# Nanobody designs against a cupin domain protein from Rhodobacterales

Target, a cupin domain protein from Rhodobacterales (possibly one domain of it): MNYAKIYSDPNGVSHFRDVEVSFSPSDFASKTNPVLKSVFLSSDAGFVSVPSGWDSGWHNSPGDGFAILLQGSVEIEVGDGQVRRFSSGEVWRSTDVAGRGHVSRVVSEEDALIYMTIITNPENKT
Starting binder, a nanobody: QVKLQQSGGGLVQPGGSLRLSCAASESIRKFVNLGWYRQAPGNQRELVATIPSFEEPSYADSVKGRFTISRDNAKNTVYLQMNNLEPGDTAVYYCNLKVARNILSGENYWGQGTQVTVSS

Predicted starting complex, target first:
Amino acid sequence: MNYAKIYSDPNGVSHFRDVEVSFSPSDFASKTNPVLKSVFLSSDAGFVSVPSGWDSGWHNSPGDGFAILLQGSVEIEVGDGQVRRFSSGEVWRSTDVAGRGHVSRVVSEEDALIYMTIITNPENKT
Amino acid sequence: QVKLQQSGGGLVQPGGSLRLSCAASESIRKFVNLGWYRQAPGNQRELVATIPSFEEPSYADSVKGRFTISRDNAKNTVYLQMNNLEPGDTAVYYCNLKVARNILSGENYWGQGTQVTVSS
């Protein structure tokens, strides 16, 4: 499983990077046929419905977080001029909390339905 | 309301060093980004250095190798160590701390600004 990571370089220009999710075994319910996991701590999460044709303008992510696209299609433009289109079942992570940010556009006829998170760095928790 | 109190700065000769401090009224562990910006007269405010929650510190090209951003969580303070200062580093320096309010909203807090002057 891969997701696109949006990040800012030291000059405030955002870019895409592809990240492979690292799974580890869990003994939840079965030790002989383990569930695989990749776990993040979240401080906030929820569903967002975004109207067809919506355009965010240039903005920064409010925090480091995942977006899981459940319905519709979204195009994201980053500071270096790259554009990526996301469809249902795809995931991106936005970390561009400062700098130029990015633009998100709902390009499907249907509204985009997204599950979003803000994740917490466990190294800063205690 | 988070309050940021800056200290440090002043007049220094080229090649000199200064350390800027930014003390927060609350724990700095909750912020998604800690940063320093600067603004010279007649210019826009520009990013100097940042510490995002999940990333290593990063620096503008013009200050790489000379400036170091750091944090002290016990003192709720962010620092900018500035070495080998040049006349082009003359500016008002601002600290910035960003918090995520929710999945759709973030908030930025700014210090009052600190003048750094590097004499030629």

The structures, contacts and rankings here all come from computational prediction; no assay has measured any of them. Numbering is sequential along each chain as shown.

1. The first design makes three edits to the CDR3 of the starting binder: V99I, G106A and E107Y. V99 and G106 each touch the target's P62 only lightly, and E107 has no steady contact. The design scores level with the starting binder, which remains the best design so far. I99 touches P62 as lightly as before, A106 now rests firmly against P62, and Y107 still finds no steady partner. The binder's S53 loses a backbone hydrogen bond to the target's N121. The extra methyl group at 106 likely explains the firmer contact with P62, but that contact brings no visible gain here.

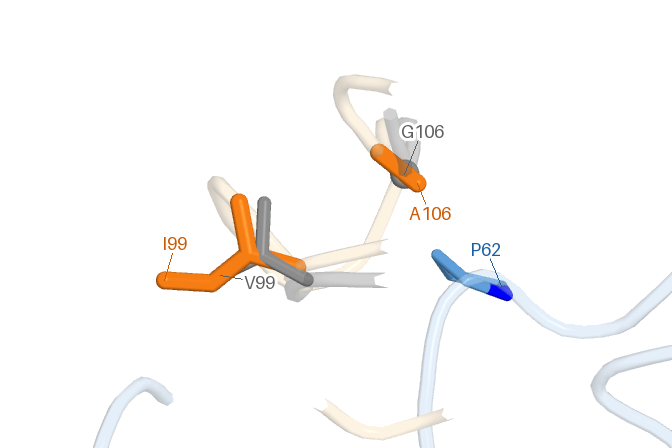
Close-up of G106A and V99I near the target's P62, with the old side chains in gray, the new ones in orange and the target in blue. In every panel, a dashed line is a polar contact in that particular model; a bond that most other predictions lack is treated as absent in the text.

2. The second design combines V32M in CDR1 with I103N and L104R in CDR3. V32 lies against the target's G63 and V97, and L104 against V48. I103 packs against D44, A45, G46, M116 and T117, and its backbone hydrogen-bonds to D44. The design scores far below the best design so far, which stays unchanged. The model gives no dependable placement for the edited residues, so there are no new contacts to read. A likely reason is that polar asparagine and charged arginine replace nonpolar side chains, though the three edits cannot be separated.

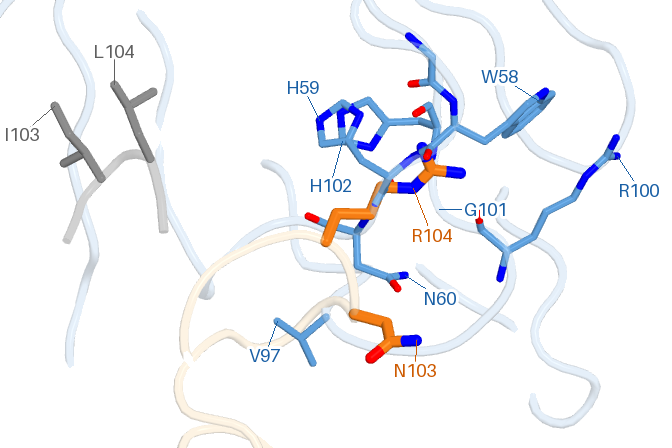
Close-up of I103N and L104R, with the variant laid onto the earlier design's pose, near the target's G57, W58, H59, N60, V97, R100, G101 and H102.

3. The third design carries F54W in CDR2 with L104G and S105T in CDR3. F54 packs against the target's D64, I119, T120 and N121, L104 against V48, and S105 only grazes P62. This design also scores far below the best design so far, and none of its edits is kept. Once more the predicted pose is too uncertain to assign contacts. Glycine has no side chain with which to replace leucine's contact at 104, which may contribute, but the larger tryptophan at 54 could matter as well.

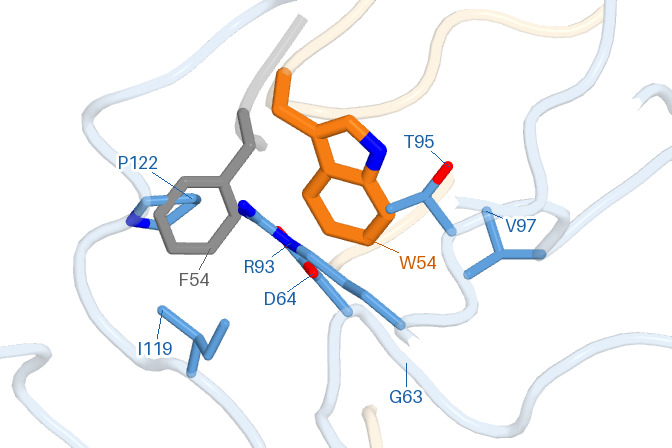
Close-up of F54W near the target's G63, D64, R93, T95, V97, I119 and P122.

4. The fourth design brings together R29N in CDR1, F54Y in CDR2 and I103V in CDR3. R29 packs against the target's N124 and T126, while F54 and I103 hold the contacts already described. The result scores level with the best design so far, so the starting binder is still the one carried forward. N29 keeps only a light touch on N124. Y54 holds all of F54's contacts, adds P122, and hydrogen-bonds to the backbone of I119, T120 and N121. V103 keeps its backbone bond to D44 and loses only the contact with G46. Valine is probably close enough to isoleucine in size and character to serve at 103.

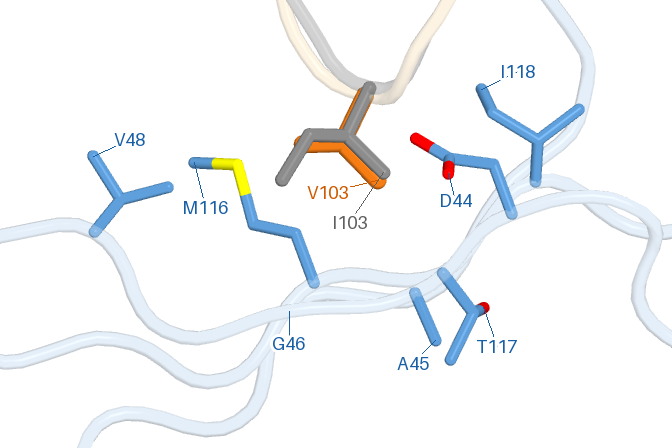
Close-up of I103V near the target's D44, A45, G46, V48, M116, T117 and I118.

5. The fifth design has a single edit, F54L, in CDR2. The phenylalanine packs against the target's D64, I119, T120 and N121. The design scores above the best design so far and takes its place, so L54 is carried forward. The leucine touches the same four target residues as the phenylalanine did. Both side chains are nonpolar, and the listed contacts do not explain the gain.

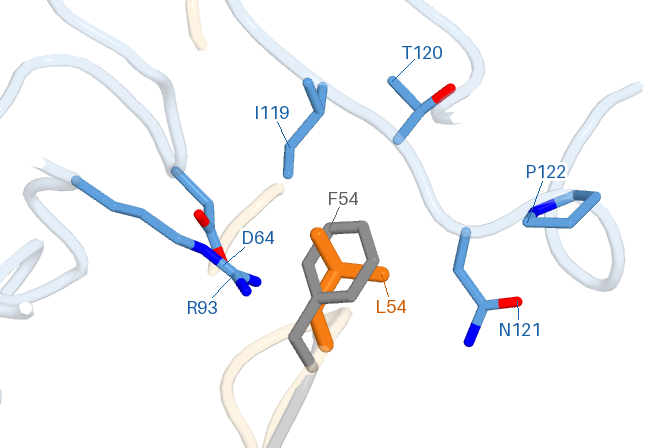
Close-up of F54L near the target's D64, R93, I119, T120, N121 and P122.

6. The sixth design adds Y59L, at the end of CDR2, and G106A in CDR3. Y59 makes slight contact with the target's P10, and G106 does the same with P62. The design scores far above the best design so far, and both edits are carried forward. L59 still only grazes P10, while A106 packs against P62 and the binder's D61 gains a packing contact with N11. Alanine's added nonpolar surface may help against the proline, but G106A made the same contact in the first design without a gain. The credit therefore stays undivided between the two edits.

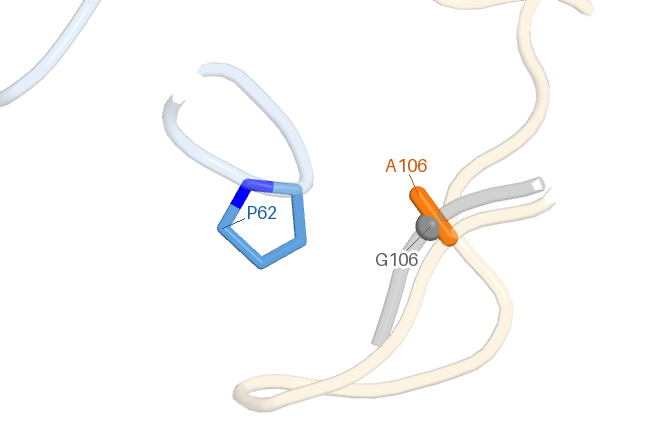
Close-up of G106A near the target's P62.

7. The seventh design edits L54F in CDR2 with K98L and N108H in CDR3, returning position 54 to its original phenylalanine. L54 packs against the target's D64, I119, T120 and N121. K98 packs against P62 and hydrogen-bonds to the backbone of S61 and V97, while N108 has no steady contact. The design scores above the best design so far, and all three edits are carried forward. F54 now packs against G63, D64, T95 and V97, L98 packs against V97, and H108 hydrogen-bonds to N60. Elsewhere in the binder, V32 gains P62, L47 gains N11, and Y37 hydrogen-bonds to the backbone of G99. R29 loses its contacts with E123 and N124, and E55 its salt bridge with K5. The new nonpolar contacts with V97 may account for part of the gain, but the edits arrive together.

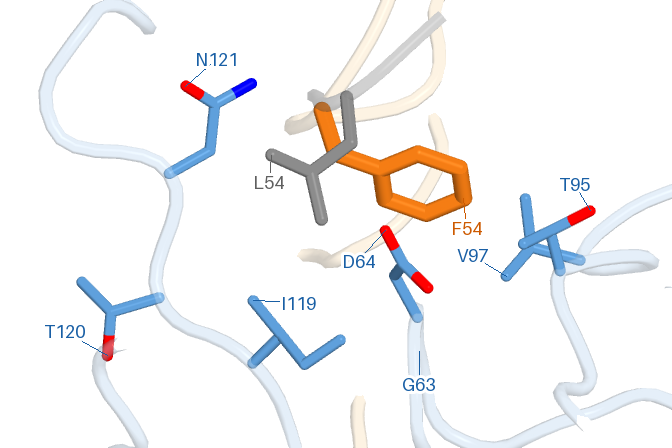
Close-up of L54F near the target's G63, D64, T95, V97, I119, T120 and N121.

8. The eighth design pairs E55Q in CDR2 with L98E in CDR3. E55 has no steady contact with the target at this stage, and L98 packs against V97. The design scores far below the best design so far, and neither edit is kept. The model cannot place the edited residues with confidence. A negative charge in place of a nonpolar side chain beside V97 is a plausible cause, although E55Q is not tested alone.

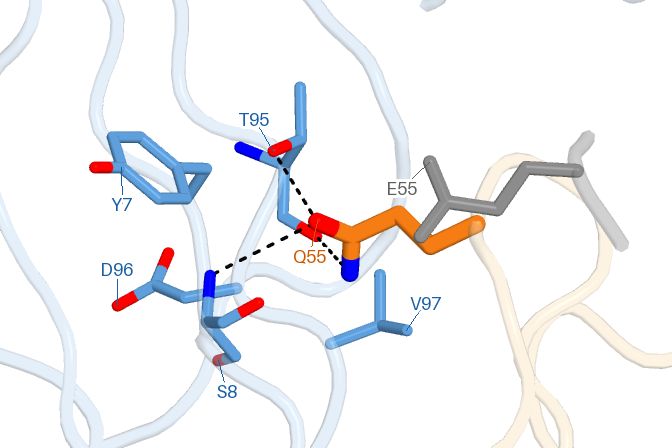
Close-up of E55Q near the target's Y7, S8, T95, D96 and V97.

9. The ninth design makes two edits in and beside CDR2, S53D and L59T. S53 has no steady contact, and L59 only grazes the target's P10. The design scores level with the best design so far, which does not change. D53 forms a salt bridge with K125 and a backbone hydrogen bond to N124, and T59 touches P10 as lightly as leucine did. Aspartate's negative charge suits the positive lysine, yet the added bridge does not lift the design.

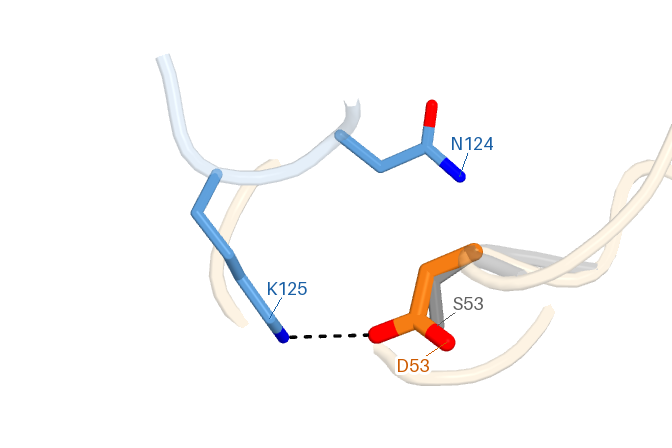
Close-up of S53D near the target's N124 and K125.

10. The tenth design changes one CDR3 residue, H108D. The histidine hydrogen-bonds to the target's N60. The design scores far below the best design so far, and H108 stays. D108 has no steady contact. The binder's V32 loses P62, L47 loses N11, and Y37 loses its bond to the backbone of G99. In exchange, S53 packs against N121, F54 gains I119, and E55 regains its salt bridge with K5. The smaller, negatively charged aspartate appears unable to replace histidine's bond to N60.

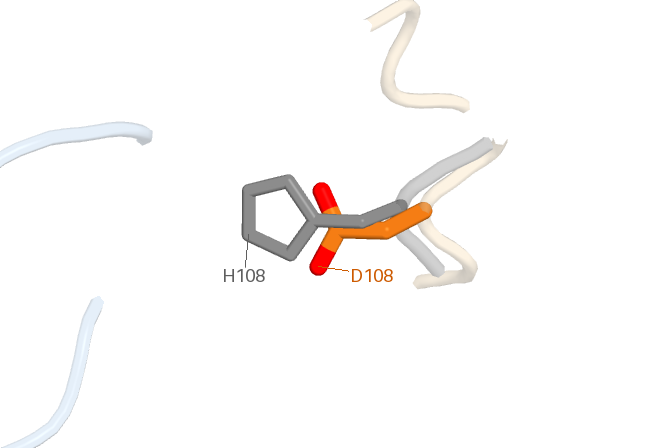
Close-up of H108D, with the old binder laid onto the new pose and no target residue close enough to be drawn.

11. The eleventh design makes the single CDR3 edit L98K, restoring the lysine of the starting binder. L98 packs against the target's V97. The design scores far below the best design so far, so L98 is retained. K98 hydrogen-bonds to the backbone of S61 and V97 and packs against P62. The binder's S58 gains P10, A100 gains I118, and the I103 backbone bonds to D44 again. V32, Y37 and L47 lose the same contacts as in the previous design. With more hydrogen bonds but a lower score, the likeliest reading is that a nonpolar side chain suits this spot better than a charged one.

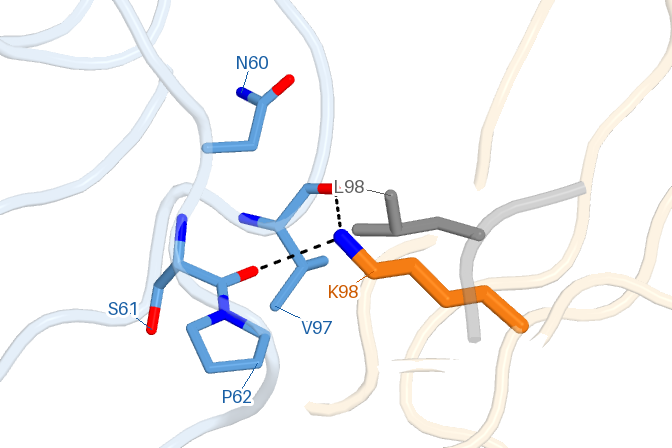
Close-up of L98K near the target's N60, S61, P62 and V97.

12. The twelfth design trims two side chains, with P52A in CDR2 and S105A in CDR3. P52 packs against the target's V97, and S105 makes slight contact with P62. The design scores level with the best design so far, which remains in place. A52 only brushes V97, A105 touches P62 as lightly as serine did, and V32 loses its contact with G63. Alanine is smaller than proline, which fits the weaker contact at 52, and the loss seems to cost little.

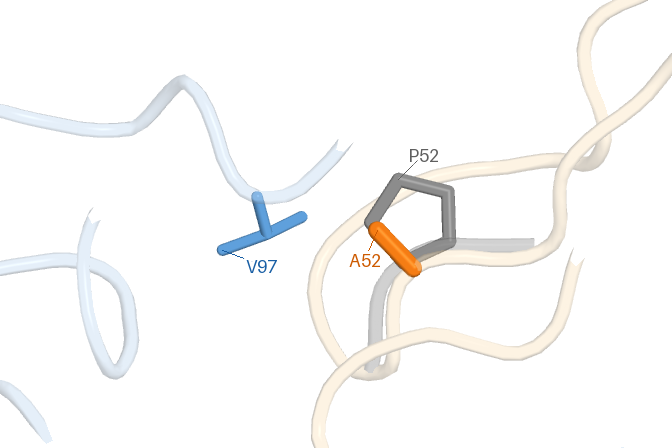
Close-up of P52A near the target's V97.

13. The thirteenth design is the single CDR1 edit R29L. In the best design so far, R29 has no steady contact with the target. The score is level, and the arginine stays. L29 makes no steady contact either, which probably explains why exchanging a charged side chain for a nonpolar one matters so little here.

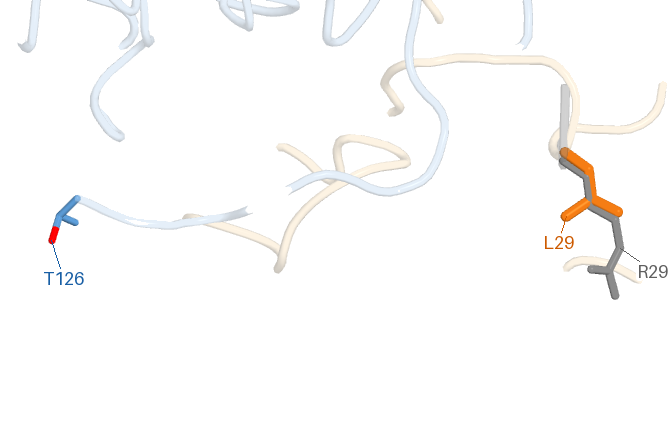
Close-up of R29L near the target's T126.

14. The fourteenth design places isoleucine at two positions, V32I in CDR1 and L104I in CDR3. V32 packs against the target's P62, G63 and V97, and L104 against V48 and M116. The design scores level with the best design so far, and neither edit is carried forward. I32 keeps P62 and V97, I104 keeps V48, and the neighboring I103 gains V48. All of these side chains are nonpolar and similar in size, so a small effect is unsurprising.

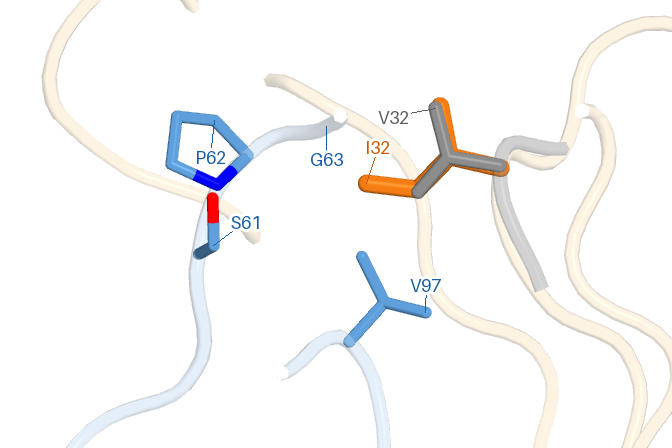
Close-up of V32I near the target's S61, P62, G63 and V97.

15. The fifteenth design combines S53R in CDR2 with N102K and A106T in CDR3. S53 has no steady contact, N102 only grazes the target's P62, and A106 packs against it. The design scores far below the best design so far, and all three edits are dropped. The whole binder sits differently in the prediction. R53 brushes N121, K102 packs against D44, and T106 keeps only a light touch on P62. E55 hydrogen-bonds to T95, and S58 packs against P10 and bonds to its backbone. The V32, Y37 and L47 contacts with P62, G99 and N11 are lost again. The contacts do not show which edit is responsible.

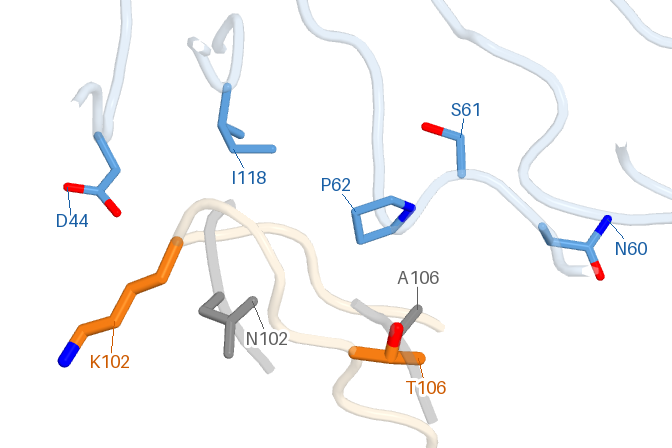
Close-up of A106T and N102K near the target's D44, N60, S61, P62 and I118.

16. The sixteenth design joins F54Y and L59S, in and beside CDR2, with A100I in CDR3. F54 packs against the target's G63, D64, T95 and V97, L59 grazes P10, and A100 packs against P62. The design scores far below the best design so far, which stands. Y54 loses G63 but hydrogen-bonds to the backbone of T95, S59 still grazes P10, and I100 reaches P62, G63 and I118. S58 gains P10, and the I103 backbone bonds to D44. V32 loses both P62 and G63. The larger side chain at 100 might displace V32, but with three edits together this remains a guess.

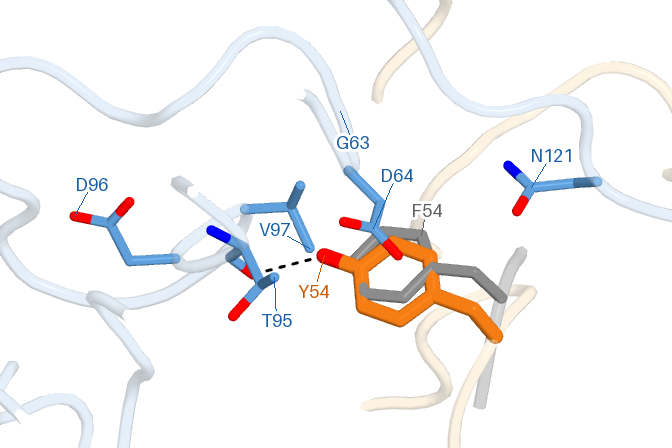
Close-up of F54Y near the target's G63, D64, T95, D96, V97 and N121.

The best design overall is the seventh, which scores far above the starting binder. It differs from it by Y59L, K98L, G106A and N108H: QVKLQQSGGGLVQPGGSLRLSCAASESIRKFVNLGWYRQAPGNQRELVATIPSFEEPSLADSVKGRFTISRDNAKNTVYLQMNNLEPGDTAVYYCNLLVARNILSAEHYWGQGTQVTVSS

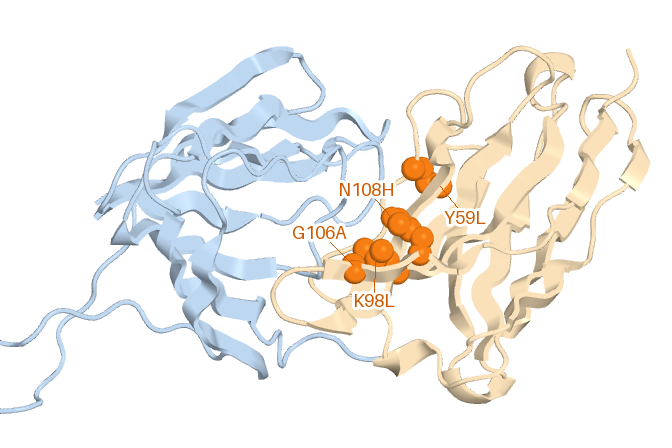
The whole final complex, with the target in pale blue, the binder in pale orange and the side chains that differ from the start as orange spheres.

The predictions favor a binder that meets this target with a mostly nonpolar surface. In the final design, V32, P52, F54 and L98 gather around the target's V97, while A100 and A106 lie against P62. I103 and L104 cover a second patch that includes V48 and M116.

Position 98 gives the clearest lesson: leucine is favored, and lysine alone costs a great deal despite its hydrogen bonds. Glutamate also falls far short there, though alongside another edit. At 108, histidine bonded to N60 is favored over aspartate. Valine or isoleucine appears to serve at 32 and 103, and leucine or isoleucine at 104. Position 54 depends on its surroundings, since leucine helps early on, yet phenylalanine belongs to the final design. Alanine at 106 suits P62, but its own share of the gain is unproven.

Positions 29 and 52 tolerate the changes tried in the final design, and a new salt bridge from 53 brings no gain. The predictions advise against charge at 98 and aspartate at 108. They also suggest caution, from combined edits only, about arginine or glycine at 104, asparagine at 103 and greater bulk at 100. The contacts of V32, Y37 and L47 with P62, G99 and N11 deserve protection, because several designs that lose them score far lower.